# A minibinder against a Streptomyces DUF2771 protein

The target is a DUF2771 domain-containing protein from Streptomyces. Its binding site consists mainly of strands and their neighbouring loops.

Target sequence: MTHTISRGKGSRTIRTAVAIGAATLGLVALSACEKPTPRATVTVGSDSVSTEAACYEDGATISQEKVLSCAEEETDTSITVDEGDLLRIGVDPEIAEEGWVLFLDGQPAVTDKIGKTYRSFSGDAFFRDGESKSAQLSIVEYDGSEYHGVWNFELKKASEG

The starting design is a helical minibinder of 63 residues: PEPAVEEFLEFFSPEEYEEFLRHFSPENVEAFLSFFRDYMQNGRRDREAARQWFRDFKEEAAQ

Predicted starting complex, target first:
């Protein structure tokens, strides 16, 4: 379509066609390139969210420095937690077989290795200072000496209850 | 999100479901079923994992 030869305004049809093509290719490429990791799930009441690892190298050891940077990566996986709620964590058996611990806002929070696929915690445990309206929970695969992966969730404190 | 009772019953018997309802609070039942549905939606259909999760859940909730 060359009826809109106008240089400054450009052909709207041509620009639209290009934009559509580029967006389509981008979506397909992302899906095809990602390899699934073990999953972790956080549940509060009837709400449940799960995610793949922020960092996972096919089960290979990850340095402590990398774990800390991965635990600080922002996530769009979030769940709301009320005071007095139970926060329930479920992990793929692969994660439980190695063991896991919890970081909160990039800092170790539960340091005794957990070897079960399911554990619950008081939701109050994750909002220690009372000022924050959110906290980032990281599930960190840890076998007692080496780290193997990081899964991030944003915990949003329920407003007034 | 609604409980995934149908998905639970693919891996467990109706009798196990009735026992689950009898011994655990509605909140615990909803939480486990929501977790289980999320896992099943991601294409993992591992009966050993389902049994392990239910066993670990029961142990934790009995405390």
């Amino acid at each position: 379509m060359t009826h809109t030869i106008s240089r400054g305004k450009g052909s709207r049809t041509i620009r639209t066609a290009v934009a559509i093509g580029a967006a389509t290719l981008g979506l397909v490429a992302l899906s095809a390139c990602e390899k699934p990791t073990p999953r972790a799930t956080v549940t509060v009441g009837s709400d449940s969210v799960s995610t793949e690892a922020a960092c996972y190298e096919d089960g290979a050891t990850i340095s402590q420095e990398k774990v800390l940077s991965c635990a600080e990566e922002e996530t769009d996986t979030s769940i709301t937690v009320d005071e007095g709620d139970l926060l329930r964590i479920g992990v793929d058996p692969e994660i439980a077989e190695e063991g896991w611990v919890l970081f909160l806002d990039g800092q170790p929070a539960v340091t005794d290795k957990i070897g079960k696929t399911y554990r619950s915690f008081s939701g109050d445990a994750f909002f220690r200072d009372g000022e924050s309206k959110s906290a980032q929970l990281s599930i960190v695969e840890y076998d007692g000496s080496e780290y193997h992966g990081v899964w991030n969730f944003e915990l949003k404190k329920a407003s007034e209850g | 999100p609604e409980p995934a009772v149908e998905e639970f019953l693919e891996f467990f018997s109706p009798e196990e479901y009735e026992e689950f309802l009898r011994h655990f609070s509605p909140e615990n039942v909803e939480a486990f079923l929501s977790f289980f549905r999320d896992y099943m939606q991601n294409g993992r259909r591992d009966r050993e994992a389902a049994r392990q999760w239910f066993r670990d859940f029961k142990e934790e909730a009995a405390q």

The binder's third helix lies against target residues T41, S46, S50, R88 and G90, while its fourth meets P93 and the stretch from K116 to S120. All structures and effects on binding described here are computed, not measured in a laboratory.

## N28→D and Q52→E

Together, N28→D and Q52→E outperform the starting design in silico. In helix 3, the hydrogen bond from N28 to the target's R88 becomes a salt bridge, as suits a carboxylate facing arginine. In helix 4, E52 still rests against the target's P93, but trades packing with T117 for a backbone hydrogen bond. Neither mutation can be credited separately, and both are carried forward.

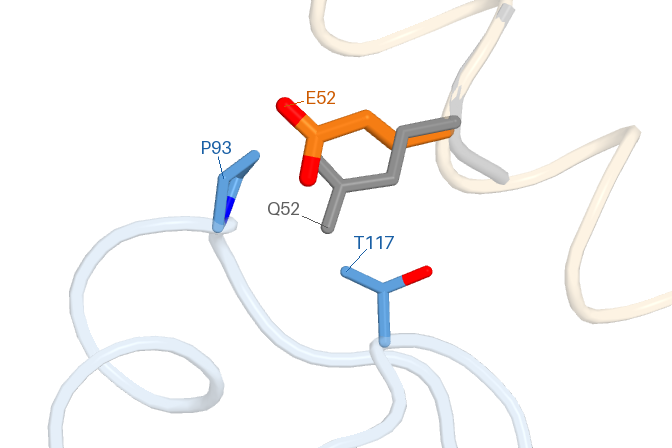
Q52→E beside target residues P93 and T117, with the old side chain gray, the new one orange and the target's residues blue. The close-ups each come from a single predicted structure, whose polar contacts are dashed; only those that persist from model to model count as bonds in the text.

## D38→V

D38→V is expected to help, and is kept. The helix 3 aspartate touches the target's T41 and S48 and hydrogen-bonds to S50, whereas valine simply sits against S48. Improvement despite a lost bond suggests that a small nonpolar group costs less to bury here than a charge.

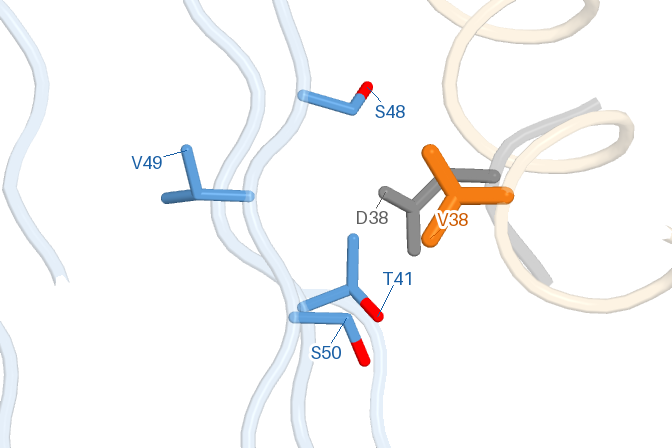
D38→V with target residues T41, S48, V49 and S50.

## E27→V

E27→V is predicted to be neutral. It removes a helix 3 negative charge close to the target's D85, leaving a valine that only grazes R88. Any repulsion there appears unimportant, and E27 stays.

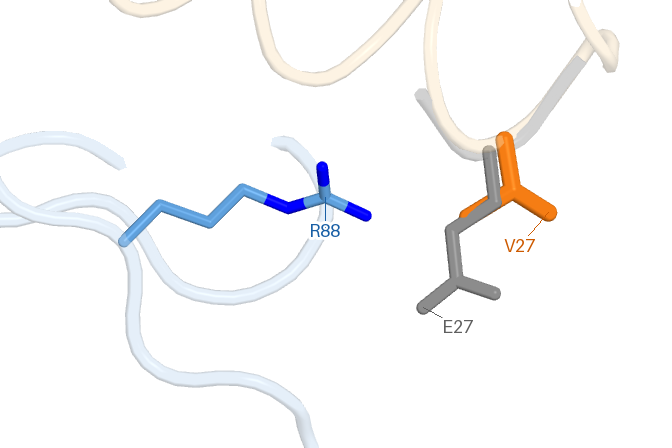
E27→V near the target's R88.

## E10→R, F35→H and E60→D

The variant combining E10→R, F35→H and E60→D underperforms the best design so far in silico and is dropped. Binder position 10 lies outside the interface. In helix 3, F35 covers the target's T41, G90 and Y118; histidine leaves G90, reaches I89 and hydrogen-bonds to T43. In helix 4, the shorter D60 loses the salt bridge to the target's R119 but adds a hydrogen bond to S120. This variant alone cannot apportion the loss.

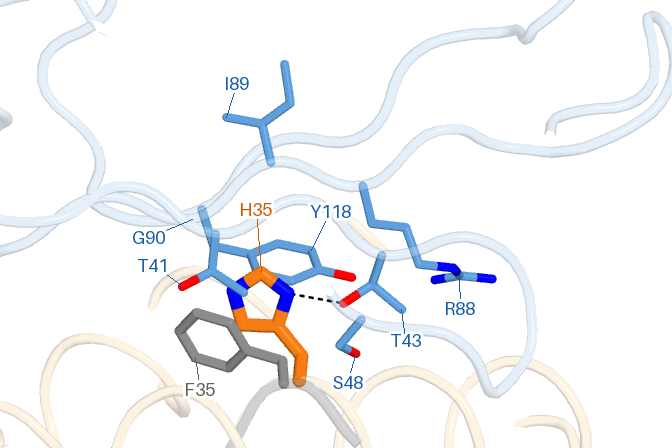
F35→H among target residues T41, T43, I89, G90 and Y118.

## Y39→I, N42→W and F57→M

Y39→I, N42→W and F57→M are predicted to be tolerated together, without gain, and are not kept. The binder's Y39 hydrogen-bonds to the target's R39 backbone and D92, while isoleucine merely brushes T41. W42 and M57 preserve contact with the target's R39 and Y118, respectively. The binder's W53 gains packing with V91 and D92, possibly offsetting the lost bonds.

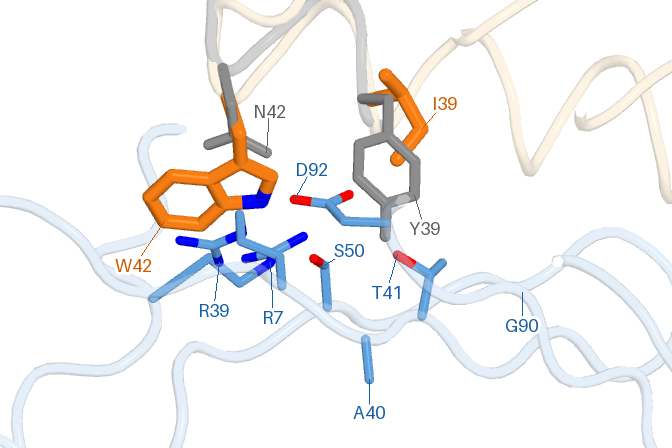
Y39→I and N42→W near target residues R39, T41 and D92.

## F35→H

On its own, F35→H is expected to hurt, so phenylalanine stays. Histidine retains the target's T41 and G90 and bonds to T43, but loses Y118. The binder's F32 also leaves Y118, and Y39 lets go of D92. With these binder neighbours, the smaller, more polar ring seems to fill the site less well.

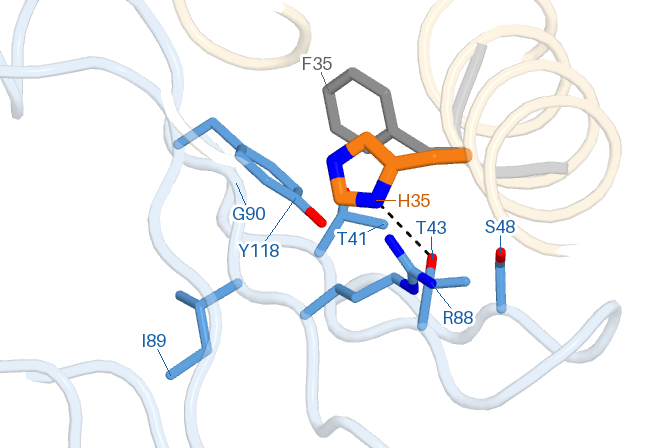
F35→H with target residues T41, T43, G90 and Y118.

## V38→P and E60→L

With V38→P and E60→L, the design is expected to be a much weaker binder, and is discarded. No reliable bound arrangement emerges, so new contacts cannot be read. Proline could disrupt helix 3, and leucine cannot reproduce glutamate's polar bonds to the target's R119 and S120.

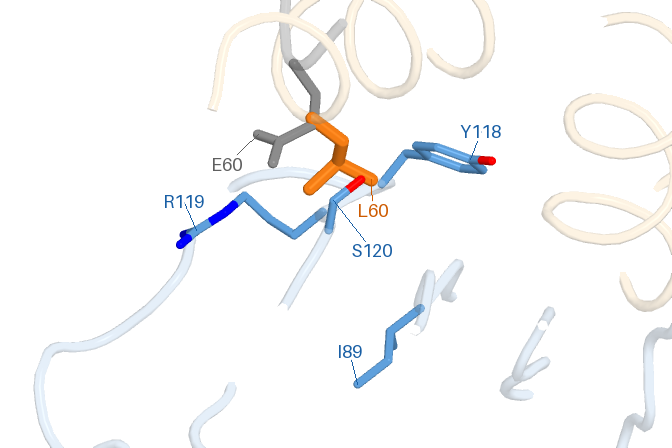
E60→L near target residues Y118, R119 and S120, with the variant superimposed on the earlier design's pose.

## Y39→I and E60→P

Pairing Y39→I with E60→P leaves predicted binding about the same, and neither is adopted. I39 again gives up tyrosine's hydrogen bonds as W53 gains packing. P60 abandons the target's R119 and S120 and only skims K116. Those bonds appear dispensable here, and a proline near the chain's end has little helix to disturb.

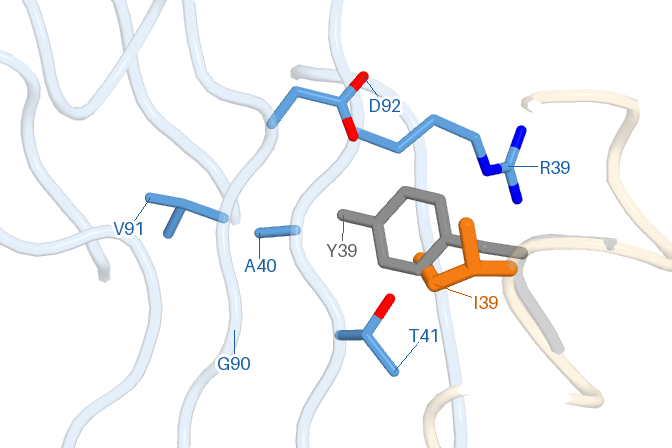
Y39→I beside target residues R39, T41 and D92.

## V38→P

V38→P alone is predicted to be severely damaging, and valine remains. Where valine rests against the target's S48, proline yields no dependable complex. Lacking a backbone amide hydrogen, it probably distorts helix 3, and it suffices to explain the earlier loss alongside E60→L.

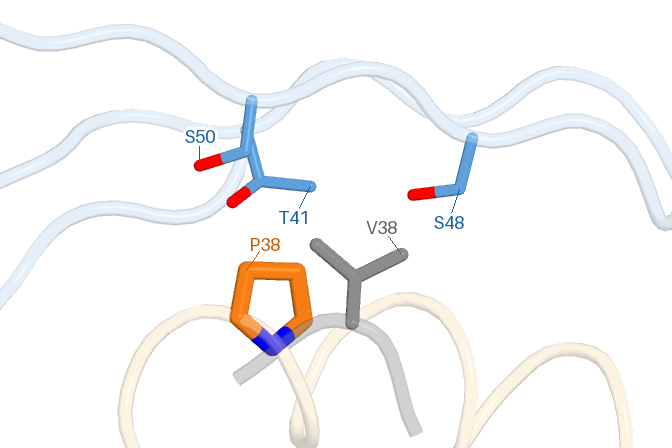
V38→P with target residues T41, S48 and S50.

## S13→L, E60→D and A61→V

The combination of S13→L, E60→D and A61→V is predicted to be advantageous, and all three carry forward. D60 exchanges the salt bridge with the target's R119 for another hydrogen bond to S120. V61, late in helix 4, makes a glancing contact with the target's R88, while the loop residue L13 stays clear of the interface. These modest changes do not reveal which mutation matters.

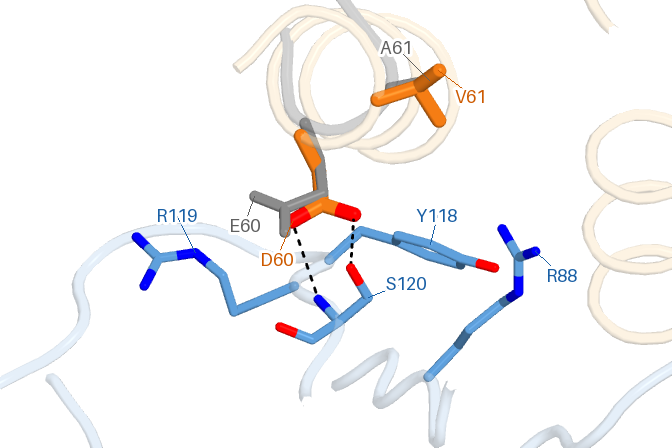
E60→D and A61→V with target residues R88, R119 and S120.

## L21→R, F35→H and D46→N

Introducing L21→R, F35→H and D46→N is expected to hurt greatly, and none is retained. H35 bonds to the target's T43 and the G90 backbone but leaves Y118, and the binder's W53 loses P93. Binder positions 21 and 46 make no lasting target contact, though a charge replacing leucine in helix 2 might unsettle the fold.

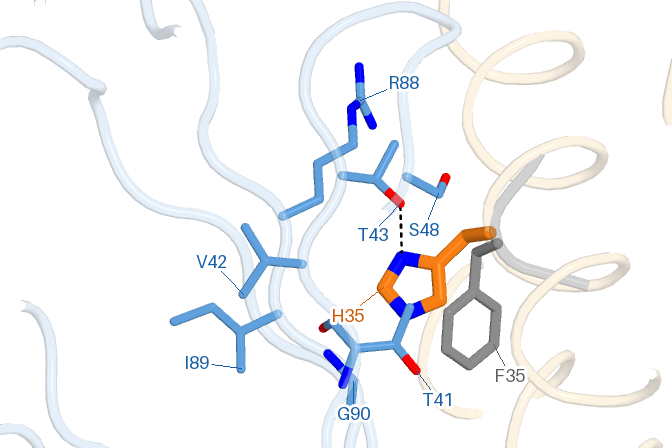
F35→H near target residues T41, T43, I89 and G90.

## F35→H and F54→L

F35→H with F54→L underperforms by a wide margin in silico and is set aside. H35 keeps phenylalanine's target partners and adds the T43 bond, while the binder's W53 loses P93. The contacts hardly explain so large a drop. Position 54 does not engage the target, so leucine may instead weaken helix 4's internal support.

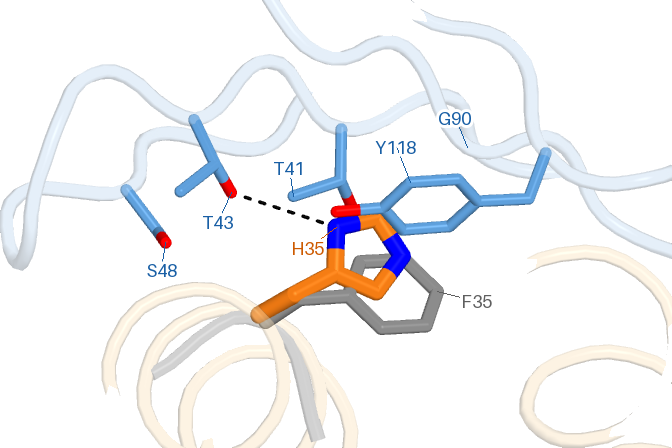
F35→H with target residues T41, T43, G90 and Y118.

## Y17→F and F35→H

The variant carrying Y17→F and F35→H is expected to be a weaker binder and goes no further. F17 removes a hydroxyl in helix 2, away from the target. H35 shifts from the target's G90 and Y118 toward T43 and I89. The loss resembles that from histidine alone.

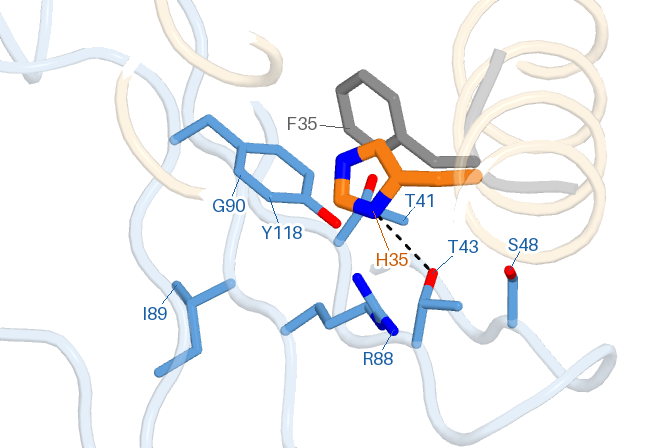
F35→H among target residues T43, I89, G90 and Y118.

## V5→P, E10→R and F35→H

V5→P, E10→R and F35→H are jointly predicted to be highly damaging and are left behind. H35 again bonds to the target's T43 and loses Y118. Neither helix 1 mutation reaches the target, although proline could destabilize that helix and compound the loss.

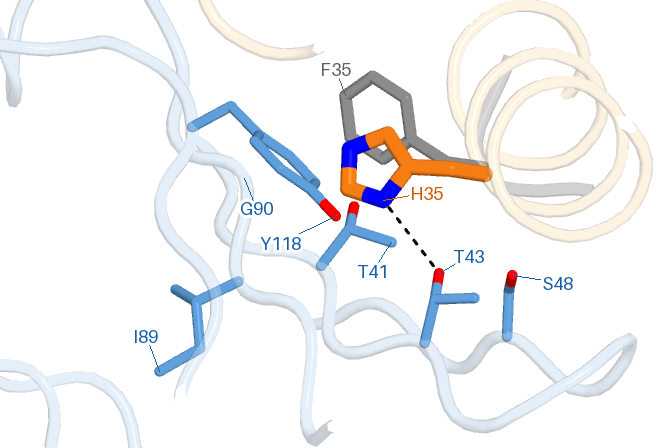
F35→H beside target residues T41, T43, G90 and Y118.

## F35→H and F36→I

F35→H with F36→I outperforms the best design so far in silico, and both are kept. H35 contacts the target's T41 and G90 and loses Y118, but forms no T43 bond, unlike every earlier histidine variant. The binder's S34 gains a hydrogen bond to the S48 backbone, while its R44 loses a salt bridge to E94.

I36 has no persistent target contact. A smaller neighbour may let helix 3 settle differently and accommodate histidine, but F36→I is not tested alone, so the source of the gain remains uncertain.

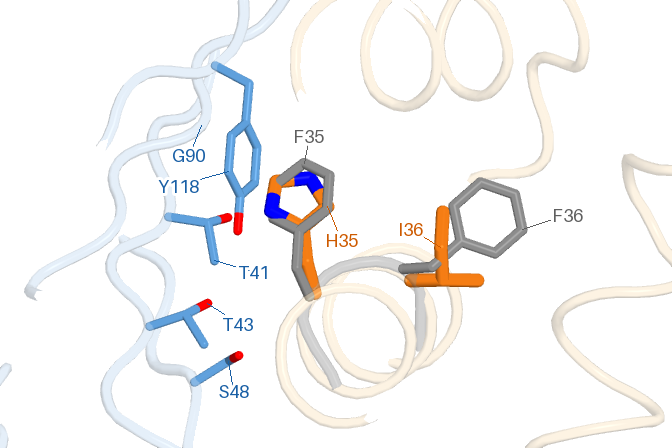
F35→H and F36→I with target residues T41, S48, G90 and Y118.

## D46→N

D46→N makes no appreciable difference in silico, and aspartate stays. Neither version of this binder loop residue engages the target, so its charge seems unimportant.

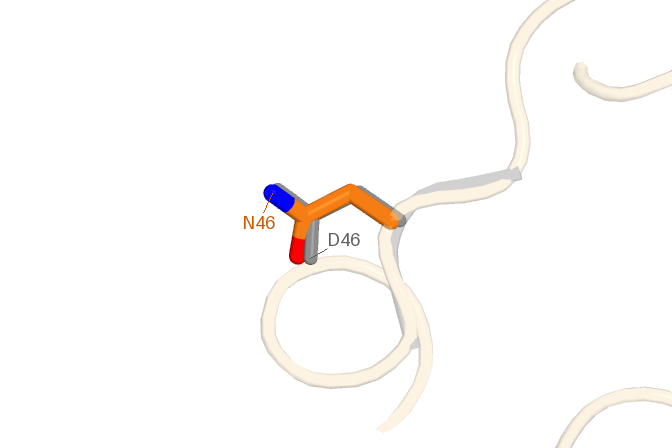
D46→N, with no target residue close enough to be drawn.

## E59→N

E59→N is predicted to be tolerated but brings no benefit, so glutamate remains. Asparagine gives up helix 4's salt bridge to the target's K116 without replacing it. That ion pair probably contributes little, as is common for pairs exposed to water.

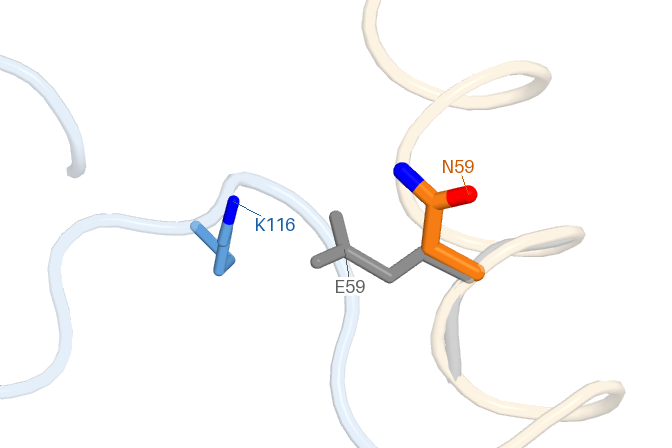
E59→N near the target's K116.

## What this target wants from a binder

The best design overall carries S13→L, N28→D, F35→H, F36→I, D38→V, Q52→E, E60→D and A61→V. It is expected to be a far stronger binder than the start, with a confidently modelled interface.

Final sequence: PEPAVEEFLEFFLPEEYEEFLRHFSPEDVEAFLSHIRVYMQNGRRDREAAREWFRDFKEDVAQ

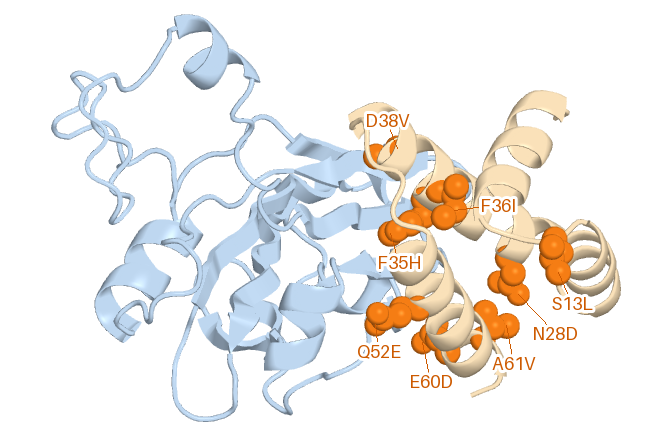
The final complex, with the target pale blue, the binder pale orange and side chains that differ from the start as orange spheres.

On the binder's helix 3, the predictions favor an acid at 28 facing the target's R88, a small hydrogen-bonding residue at 34 beside S46 and S48, and a compact nonpolar side chain at 38 against S48 and S50. Position 35 holds a ring over the target's T41 and G90: phenylalanine is favored beside the binder's F36, and histidine succeeds only alongside I36.

On helix 4, the modelled interface rests on E52 against the target's P93, bulky W53 against V91 and T117, D56 bonding to T117, and a hydrophobic residue at 57 against Y118. W53 and D56 are never varied, so their importance is inferred from contacts. Aspartate at 60 suits the target's S120, although salt bridges from positions 59 and 60 appear optional.

The predictions argue most clearly against proline at 38, within the contacting helix. They also counsel caution in judging a mutation by its contacts alone, since binder residues that do not touch the target may decide whether an interface residue fits.